# Side-chain replacements in a minibinder against a HepT-like protein

The target is a HepT-like domain-containing protein from unclassified Caldilineaceae, possibly a single domain of it.

Target sequence: MDTQEFLSLESDISTQLAVIDNVFVDIEDRTQGFDISDTRHVESVAYQIHNAYSATEELLRLIANYFENQIGDAPRWHSALLRRMTQPVPGVRPALLTKEAFLLLDTLRGFRHFFRHAYASTIDPTLLQANLQVARQAHSLLHRDISDFLDQLRPAK

Starting minibinder, 83 residues: RRRLAELGPDELTEEDLDRFLGEDDGLANVIRWFRRNFAAGGDPNAIKLVDYFSRLAREADLDDQVALARYSLFALQLVLAQQ

Here is the predicted structure of the unmutated complex.
């Protein structure tokens, strides 16, 4: 990857990471003094977990778009976005996500699917707290994995 | 390779879900496995989660089925800890 492409990618990633980080700042704000028995508080936090995953997915699409023309139409690369990011593309890019990060993010993707279809009726407070833990761990691993990904792509001078 | 029916509730990994859901009758077999291992005891939260998984997964493509199953496994193991 040439220096101009790398700097553009790094800048775009930094911008979208800031969006993701701000969602997590808001999650922490909403969970301070949080009443788990209040359905409105539970729904408010669940909405932001959904947004945290959606903002992460936007980051993955951004990164995929930087490399997509080099992947081509090979059948092996019709995998869903999240899974595609766990695999290196030889001669194009390293893997973005570790398996550990993928499993956490895919759990949040499943939660988002449930949330969109059952939101109004069924967010169990115990499951919400478990999803908060998954989201926080995924956020931490995402930062680590992106740092490692950028280090592998950085042009030598 | 072991078949899904041979696995107990603590022997299925999230990694295995891709393979089992991708097999012939994969969704039906995974739903049956969830019911047997988590819902058969009558816990209302387990029954509810398995039923939601079943309804949503029938309308989903394979990739979304995997994510739904992964979440369902995580939720069932955590909420029903030590069952």
């Amino acid at each position: 990857m040439d220096t101009q492409e790398f700097l553009s990618l790094e800048s775009d990633i930094s911008t979208q990471l800031a969006v993701i980080d701000n969602v997590f700042v808001d999650i922490e704000d909403r969970t301070q003094g949080f009443d788990i028995s209040d359905t409105r508080h539970v729904e408010s936090v669940a909405y932001q977990i959904h947004n945290a995953y959606s903002a992460t997915e936007e980051l993955l699409r951004l990164i995929a778009n930087y490399f997509e023309n080099q992947i081509g139409d090979a059948p092996r690369w019709h995998s869903a976005l999240l899974r595609r990011m766990t695999q290196p593309v030889p001669g194009v890019r390293p893997a973005l996500l570790t398996k550990e990060a993928f499993l956490l993010l895919d759990t949040l993707r499943g939660f988002r699917h449930f949330f969109r279809h059952a939101y109004a009726s069924t967010i169990d407070p115990t499951l919400l707290q478990a999803n908060l833990q998954v989201a926080r761990q995924a956020h931490s691993l995402l930062h680590r994995d992106i740092s490692d990904f950028l280090d592998q792509l950085r042009p030598a001078k | 390779r072991r078949r899904l029916a041979e696995l107990g509730p603590d022997e299925l990994t999230e990694e295995d879900l891709d393979r089992f859901l991708g097999e012939d009758d994969g969704l039906a077999n995974v739903i049956r496995w969830f019911r047997r291992n988590f819902a058969a005891g009558g816990d209302p939260n387990a029954i509810k989660l398995v039923d939601y998984f079943s309804r949503l997964a029938r309308e989903a493509d394979l990739d979304d089925q995997v994510a739904l199953a992964r979440y369902s496994l995580f939720a069932l193991q955590l909420v029903l800890a030590q069952q």

The target site is mostly helical. It includes charged residues (Arg83, Asp106, Arg109), a cluster of rings beside Gly110 (Phe111, His113, Phe114, His117), and a largely nonpolar patch (Thr126, Leu127, Ala130). All structures and changes in binding here come from computation, not experiment.

Each mutant is compared with the template, the best design so far. Every target residue mentioned is numbered 83 or higher; lower numbers belong to the binder.

## Leucine 68 to isoleucine, phenylalanine 74 to aspartate

In binder helix 4, Leu68 rests on the target's His113 and Phe114, and Phe74 on Thr107, Ala130 and Val134. Does binding drop with these replacements?

Result: Yes, predicted binding drops sharply. No reliable bound arrangement emerges. A charge on a mostly nonpolar surface may be costly, as may isoleucine's different branching; the two cannot be separated here.

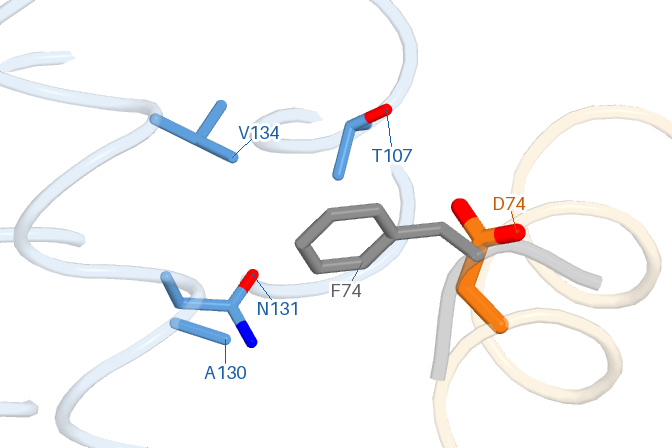
Phenylalanine 74 to aspartate, with the old side chain gray, the new one orange, and target Thr107, Ala130 and Val134 blue. Dashes in these pictures mark polar contacts in a single prediction; the text counts only contacts that most of the models share.

## Leucine 56 to tryptophan

Leu56, in helix 3, lies against target Phe114 and His117. Does this mutant bind more tightly than the template?

Result: No, about as tightly, by prediction. Trp56 keeps His117 and trades Phe114 for His113, while binder Asp64 stops packing on His113 and Asp63 gains a salt bridge to Arg83. The larger ring seems only to redistribute contacts, and the template stands.

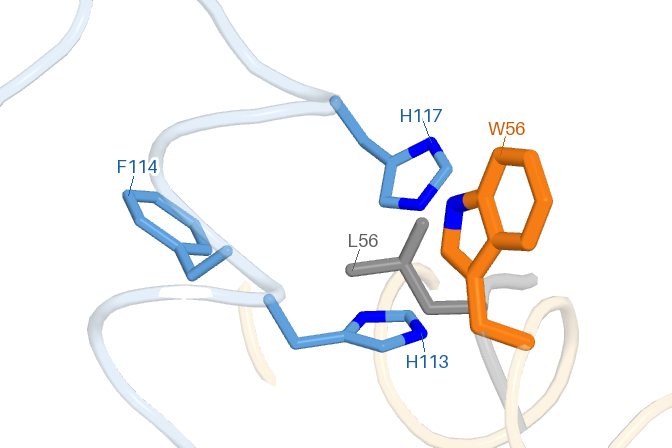
Leucine 56 to tryptophan, beside target His113, Phe114 and His117.

## Glutamate 15 to aspartate, arginine 70 to lysine

Glu15, in helix 1, grazes target Lys99. Arg70, in helix 4, touches Leu103 and forms a salt bridge with Asp106, close to the like-charged Arg83. Do these replacements help or harm binding?

Result: They harm predicted binding, and the binder's placement becomes uncertain. Both charges are preserved, so shorter reach or the loss of arginine's branched hydrogen-bonding group may matter.

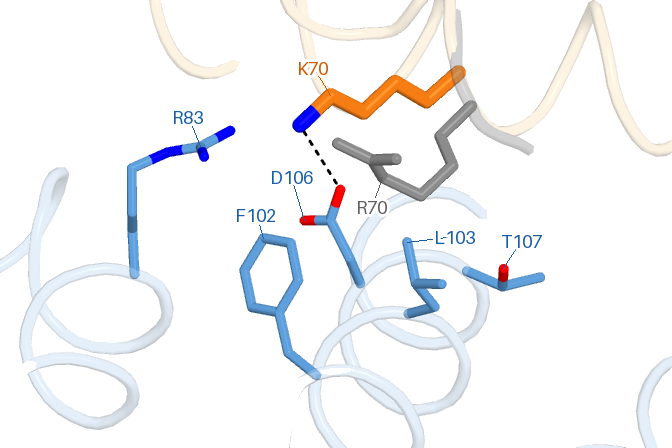
Arginine 70 to lysine, near target Arg83, Leu103 and Asp106.

## Leucine 78 to valine

Leu78, late in helix 4, contacts target Ala130. Does this replacement raise binding?

Result: It does, by a large predicted margin, and this mutant becomes the template. Val78 meets Thr126, Leu127 and Ala130. Binder Glu14 gains a salt bridge to Lys99 and Gln82 a hydrogen bond to Thr126, although Leu49 leaves Leu127 and Arg70 leaves Leu103. The shorter side chain probably lets the helix settle better against the patch.

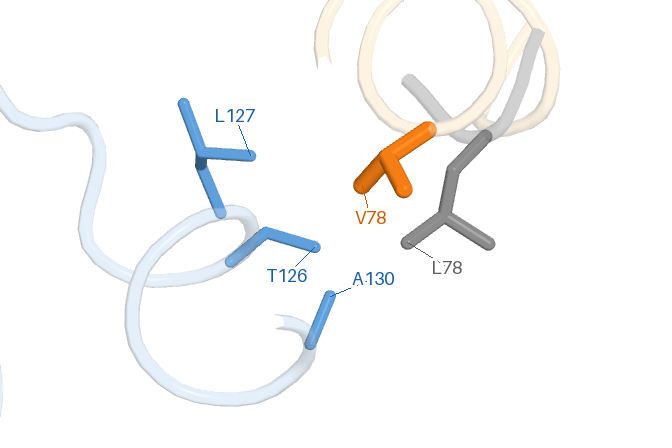
Leucine 78 to valine, with target Thr126, Leu127 and Ala130.

## Aspartate 18 to glutamate, tyrosine 71 to serine

Asp18, in helix 1, pairs with target Arg83. Tyr71, in helix 4, covers Thr107, Gly110, Phe111 and Phe114 and hydrogen-bonds to Asn131. Does binding drop in this mutant?

Result: Yes, computed binding falls steeply. Glu18 keeps the salt bridge and Ser71 the hydrogen bond, but serine reaches neither phenylalanine. Lost aromatic packing is a likely cost, though Glu18 may contribute.

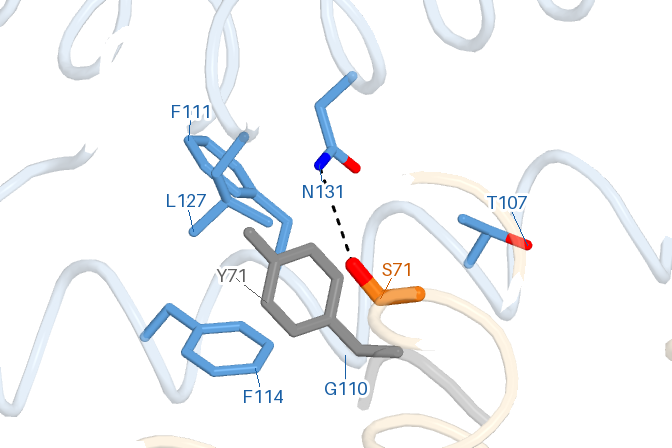
Tyrosine 71 to serine, among target Gly110, Phe111, Phe114 and Asn131.

## Phenylalanine 74 to alanine

Phe74 now spans target Thr107, Leu127, Ala130 and Val134. Does the alanine mutant bind more tightly than the template?

Result: No, it is predicted to bind far less tightly, with no dependable docking position. In this template, a methyl group apparently cannot stand in for the ring's nonpolar surface.

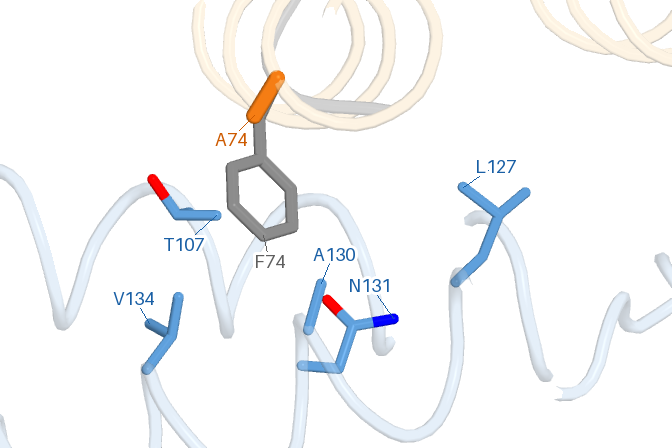
Phenylalanine 74 to alanine, facing target Thr107, Leu127, Ala130 and Val134.

## Tyrosine 71 to serine

Tyr71 lies over target Gly110, reaching Thr107, Phe111, Phe114 and Asn131. Does this replacement alone help or harm binding?

Result: It harms modelled binding. Ser71 retains only Thr107 and Gly110, and binder Val78 loses its patch. The ring may therefore both supply packing and hold helix 4 in position.

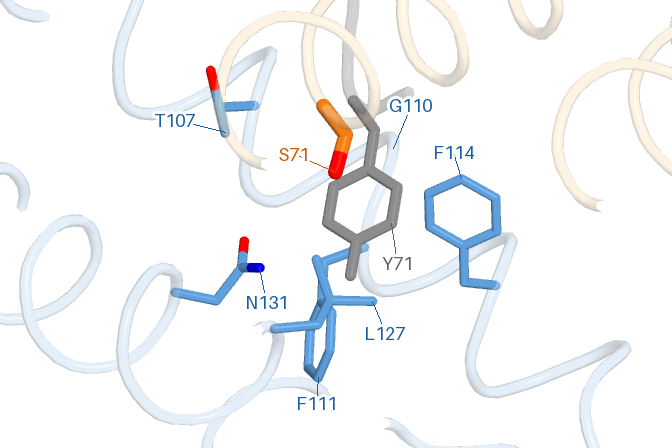
Tyrosine 71 to serine, with target Thr107, Gly110, Phe111 and Phe114.

## Glutamate 14 to proline, tyrosine 71 to serine

Glu14, in helix 1, forms salt bridges with target Arg83 and Lys99 and touches Leu103, while Tyr71 occupies the ring cluster. Does replacing both raise binding?

Result: It doesn't; it lowers predicted binding. Pro14 only brushes Leu103, and Ser71 contacts Gly110, Phe114 and Asn131 but misses Phe111. The decline resembles that with serine alone, suggesting that proline adds little cost.

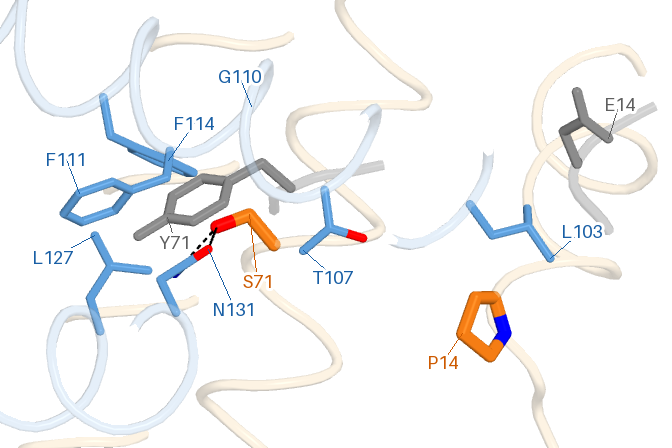
Glutamate 14 to proline and tyrosine 71 to serine, near target Leu103, Gly110 and Phe114.

## Asparagine 45 to threonine, tyrosine 52 to glutamate

In helix 3, Asn45 has no lasting contact with the target, and Tyr52 leans on its Phe114. Does binding drop in this mutant?

Result: No, predicted binding climbs, and both replacements enter the template. Thr45 skims Asp124, Glu52 still meets Phe114, and binder Gln82 loses its hydrogen bond to Thr126. These contacts do not explain the gain, and neither replacement can be credited alone.

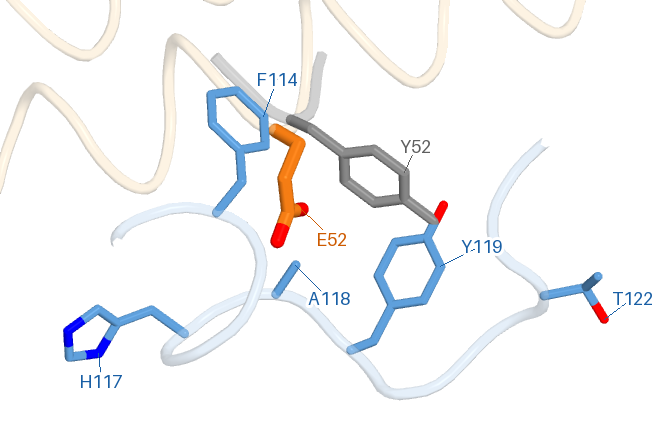
Tyrosine 52 to glutamate, beside target Phe114, Ala118 and Tyr119.

## Glutamate 14 to proline, phenylalanine 74 to alanine

In this template, Glu14 rests on target Leu103, and Phe74 on Thr107, Ala130 and Val134. Does the double mutant bind more tightly?

Result: Yes, more tightly by prediction, and both replacements are carried forward. Pro14 and Ala74 make only glancing contacts, with Leu103 and Thr107 respectively. Binder Glu15 takes up Leu103, and Tyr71 loses its hydrogen bond to Asn131.

The contacts offer no clear reason. Since Ala74 alone does badly in an earlier template, its effect seems to depend on context, perhaps on Pro14 or the helix 3 replacements.

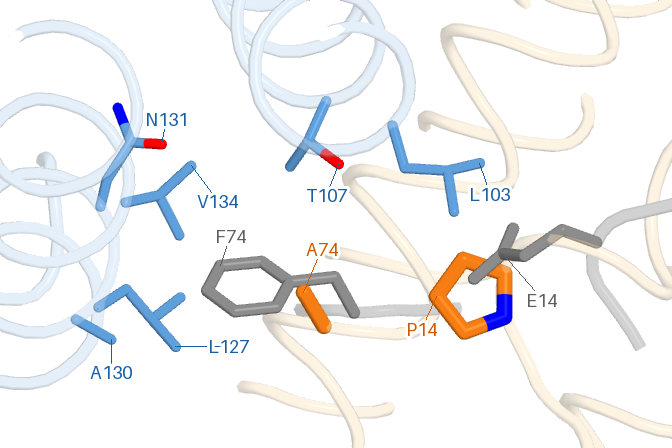
Glutamate 14 to proline and phenylalanine 74 to alanine, with target Leu103, Thr107 and Ala130.

## Aspartate 64 to leucine, leucine 68 to lysine

In helix 4, Asp64 forms a salt bridge with target Arg109, and Leu68 sits against His113 and Phe114. Do these replacements help or harm binding?

Result: They harm it severely in the prediction, leaving no trustworthy model of the complex. Leucine cannot pair with arginine's charge, and lysine brings a charge to a nonpolar contact; either could be responsible.

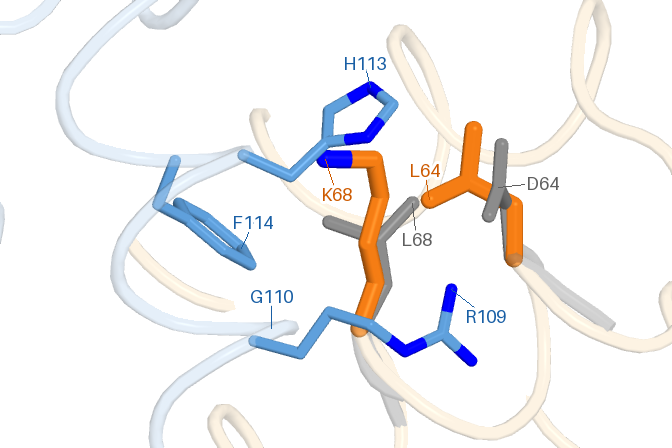
Aspartate 64 to leucine and leucine 68 to lysine, overlaid on the template's pose near target Arg109, His113 and Phe114.

## Aspartate 18 to glutamate

Asp18 makes a salt bridge with target Arg83. Does lengthening it by one methylene group raise binding?

Result: It doesn't; computed binding falls. Glu18 hardly reaches Arg83, and new contacts elsewhere, including binder Gln82 with Thr126, do not compensate. The longer acid seems to fit less well here, although it keeps the bridge when paired with Ser71 in an earlier template.

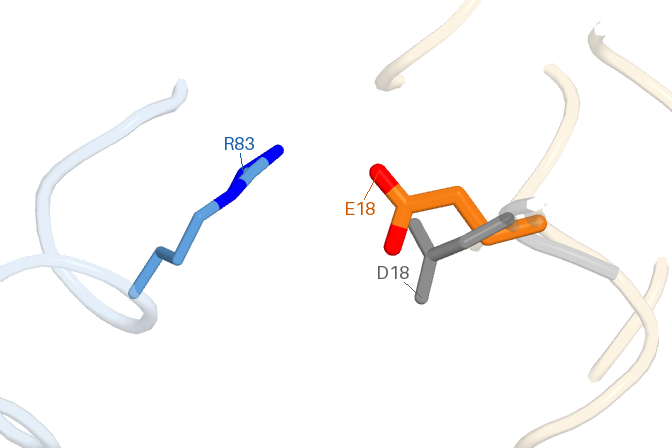
Aspartate 18 to glutamate, opposite target Arg83.

## Aspartate 64 to tyrosine

Asp64 pairs its negative charge with target Arg109. Does binding drop with tyrosine there?

Result: Yes, predicted binding drops greatly. Tyr64 lies against Arg109 and His113 but forms no salt bridge. Packing is apparently a poor substitute for the charge, which also fits the mutant containing Leu64.

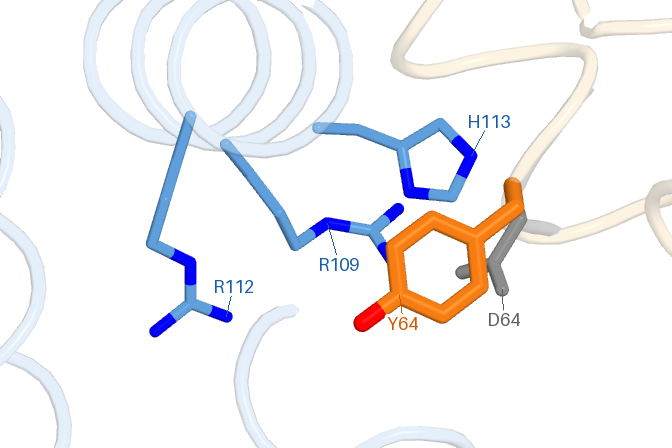
Aspartate 64 to tyrosine, near target Arg109, Arg112 and His113.

## Glutamate 15 to tryptophan, tyrosine 71 to arginine

Glu15 touches target Leu103, and Tyr71 covers Gly110, Phe111 and Phe114. Does this mutant bind more tightly than the template?

Result: No, it is expected to bind much less tightly, and it cannot be placed with confidence. Arginine's charge may suit the ring cluster poorly, and tryptophan's bulk may also interfere.

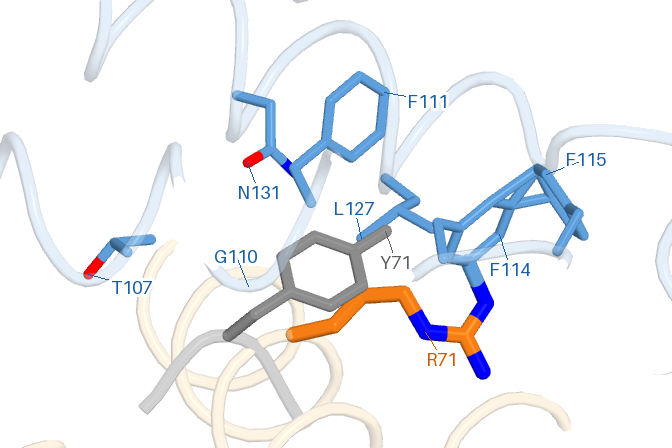
Tyrosine 71 to arginine, among target Gly110, Phe111 and Phe114.

## Lysine 48 to arginine

Lys48, in helix 3, makes no consistent contact with the target. Does arginine help or harm binding?

Result: Neither, really, as predicted binding is about level. Arg48 reaches target Thr122, and binder Gln82 hydrogen-bonds to Thr126. These contacts are probably too peripheral to matter, and the template keeps lysine.

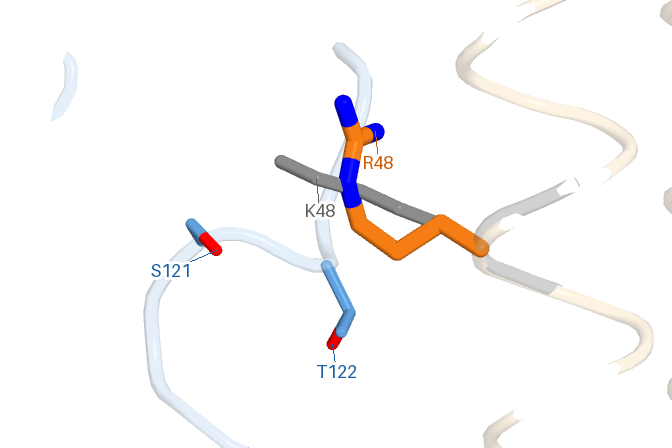
Lysine 48 to arginine, beside target Ser121 and Thr122.

## Tyrosine 71 to arginine

Tyr71 sets its ring against target Gly110, Phe111 and Phe114. Does arginine, as the only replacement, raise binding?

Result: It doesn't; it lowers modelled binding drastically, and no convincing complex forms. Arginine thus does damage without Trp15. Together with the serine mutants, this suggests that the position needs a large, uncharged surface.

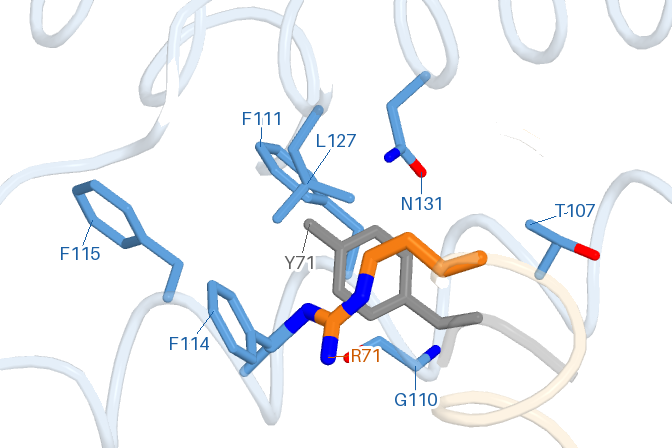
Tyrosine 71 to arginine, with target Phe111, Phe114, Phe115 and Leu127.

## Alanine 75 to phenylalanine, valine 78 to threonine

Ala75 and Val78, a turn apart in helix 4, both contact target Leu127. Does binding drop when both are replaced?

Result: Yes, predicted binding drops heavily, and the bound position is unresolved. Phenylalanine may crowd a tight space, while threonine puts a hydroxyl against a nonpolar side chain. Their separate effects are unknown.

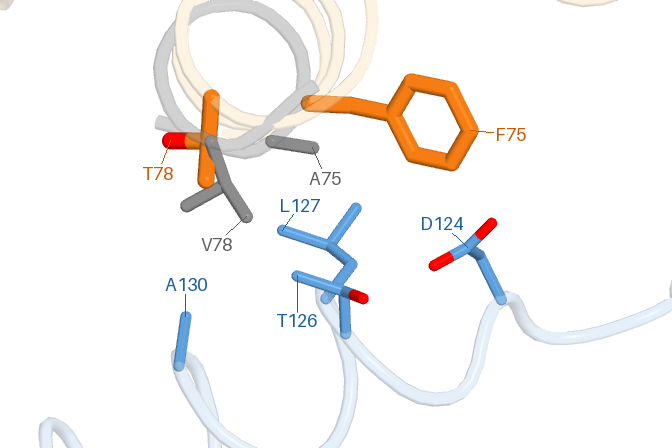
Alanine 75 to phenylalanine and valine 78 to threonine, near target Thr126, Leu127 and Ala130.

## The final design and what the target favors

Best design overall: RRRLAELGPDELTPEDLDRFLGEDDGLANVIRWFRRNFAAGGDPTAIKLVDEFSRLAREADLDDQVALARYSLAALQVVLAQQ

It carries glutamate 14 to proline, asparagine 45 to threonine, tyrosine 52 to glutamate, phenylalanine 74 to alanine and leucine 78 to valine. Its predicted binding is far better than the starting design's, and its interface is modelled with confidence.

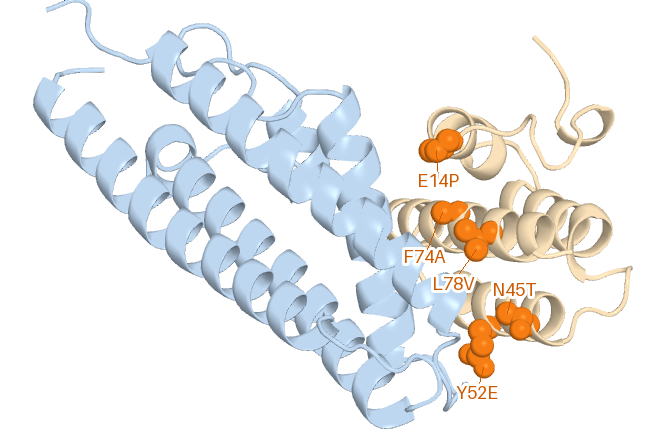
The final complex, with the target pale blue, the binder pale orange, and side chains that differ from the start as orange spheres.

The predictions favor an interface carried by binder helix 4. Position 71 wants an aromatic ring over the target's Gly110, Phe111 and Phe114, with nonpolar Leu68 and, from helix 3, Leu56 alongside. Compact nonpolar side chains, Ala75 and Val78, suit target Leu127.

Around this core, the predictions favor complementary charges: binder Asp64 for Arg109, Asp18 for Arg83, and probably Arg70 for Asp106. Helix 3 is more tolerant, accepting Arg48, Trp56 or Glu52, the last of which hydrogen-bonds to the backbone of target Tyr119 in the final model.

They argue against shrinking or charging position 71, removing the acid at 64 and lengthening the acid at 18. Less certainly, because the evidence comes from double mutants, they disfavor charge at 68, bulk at 75 and polarity at 78. Alanine at 74 is favored only in the company of other replacements, so that position is best judged in the template that will carry it.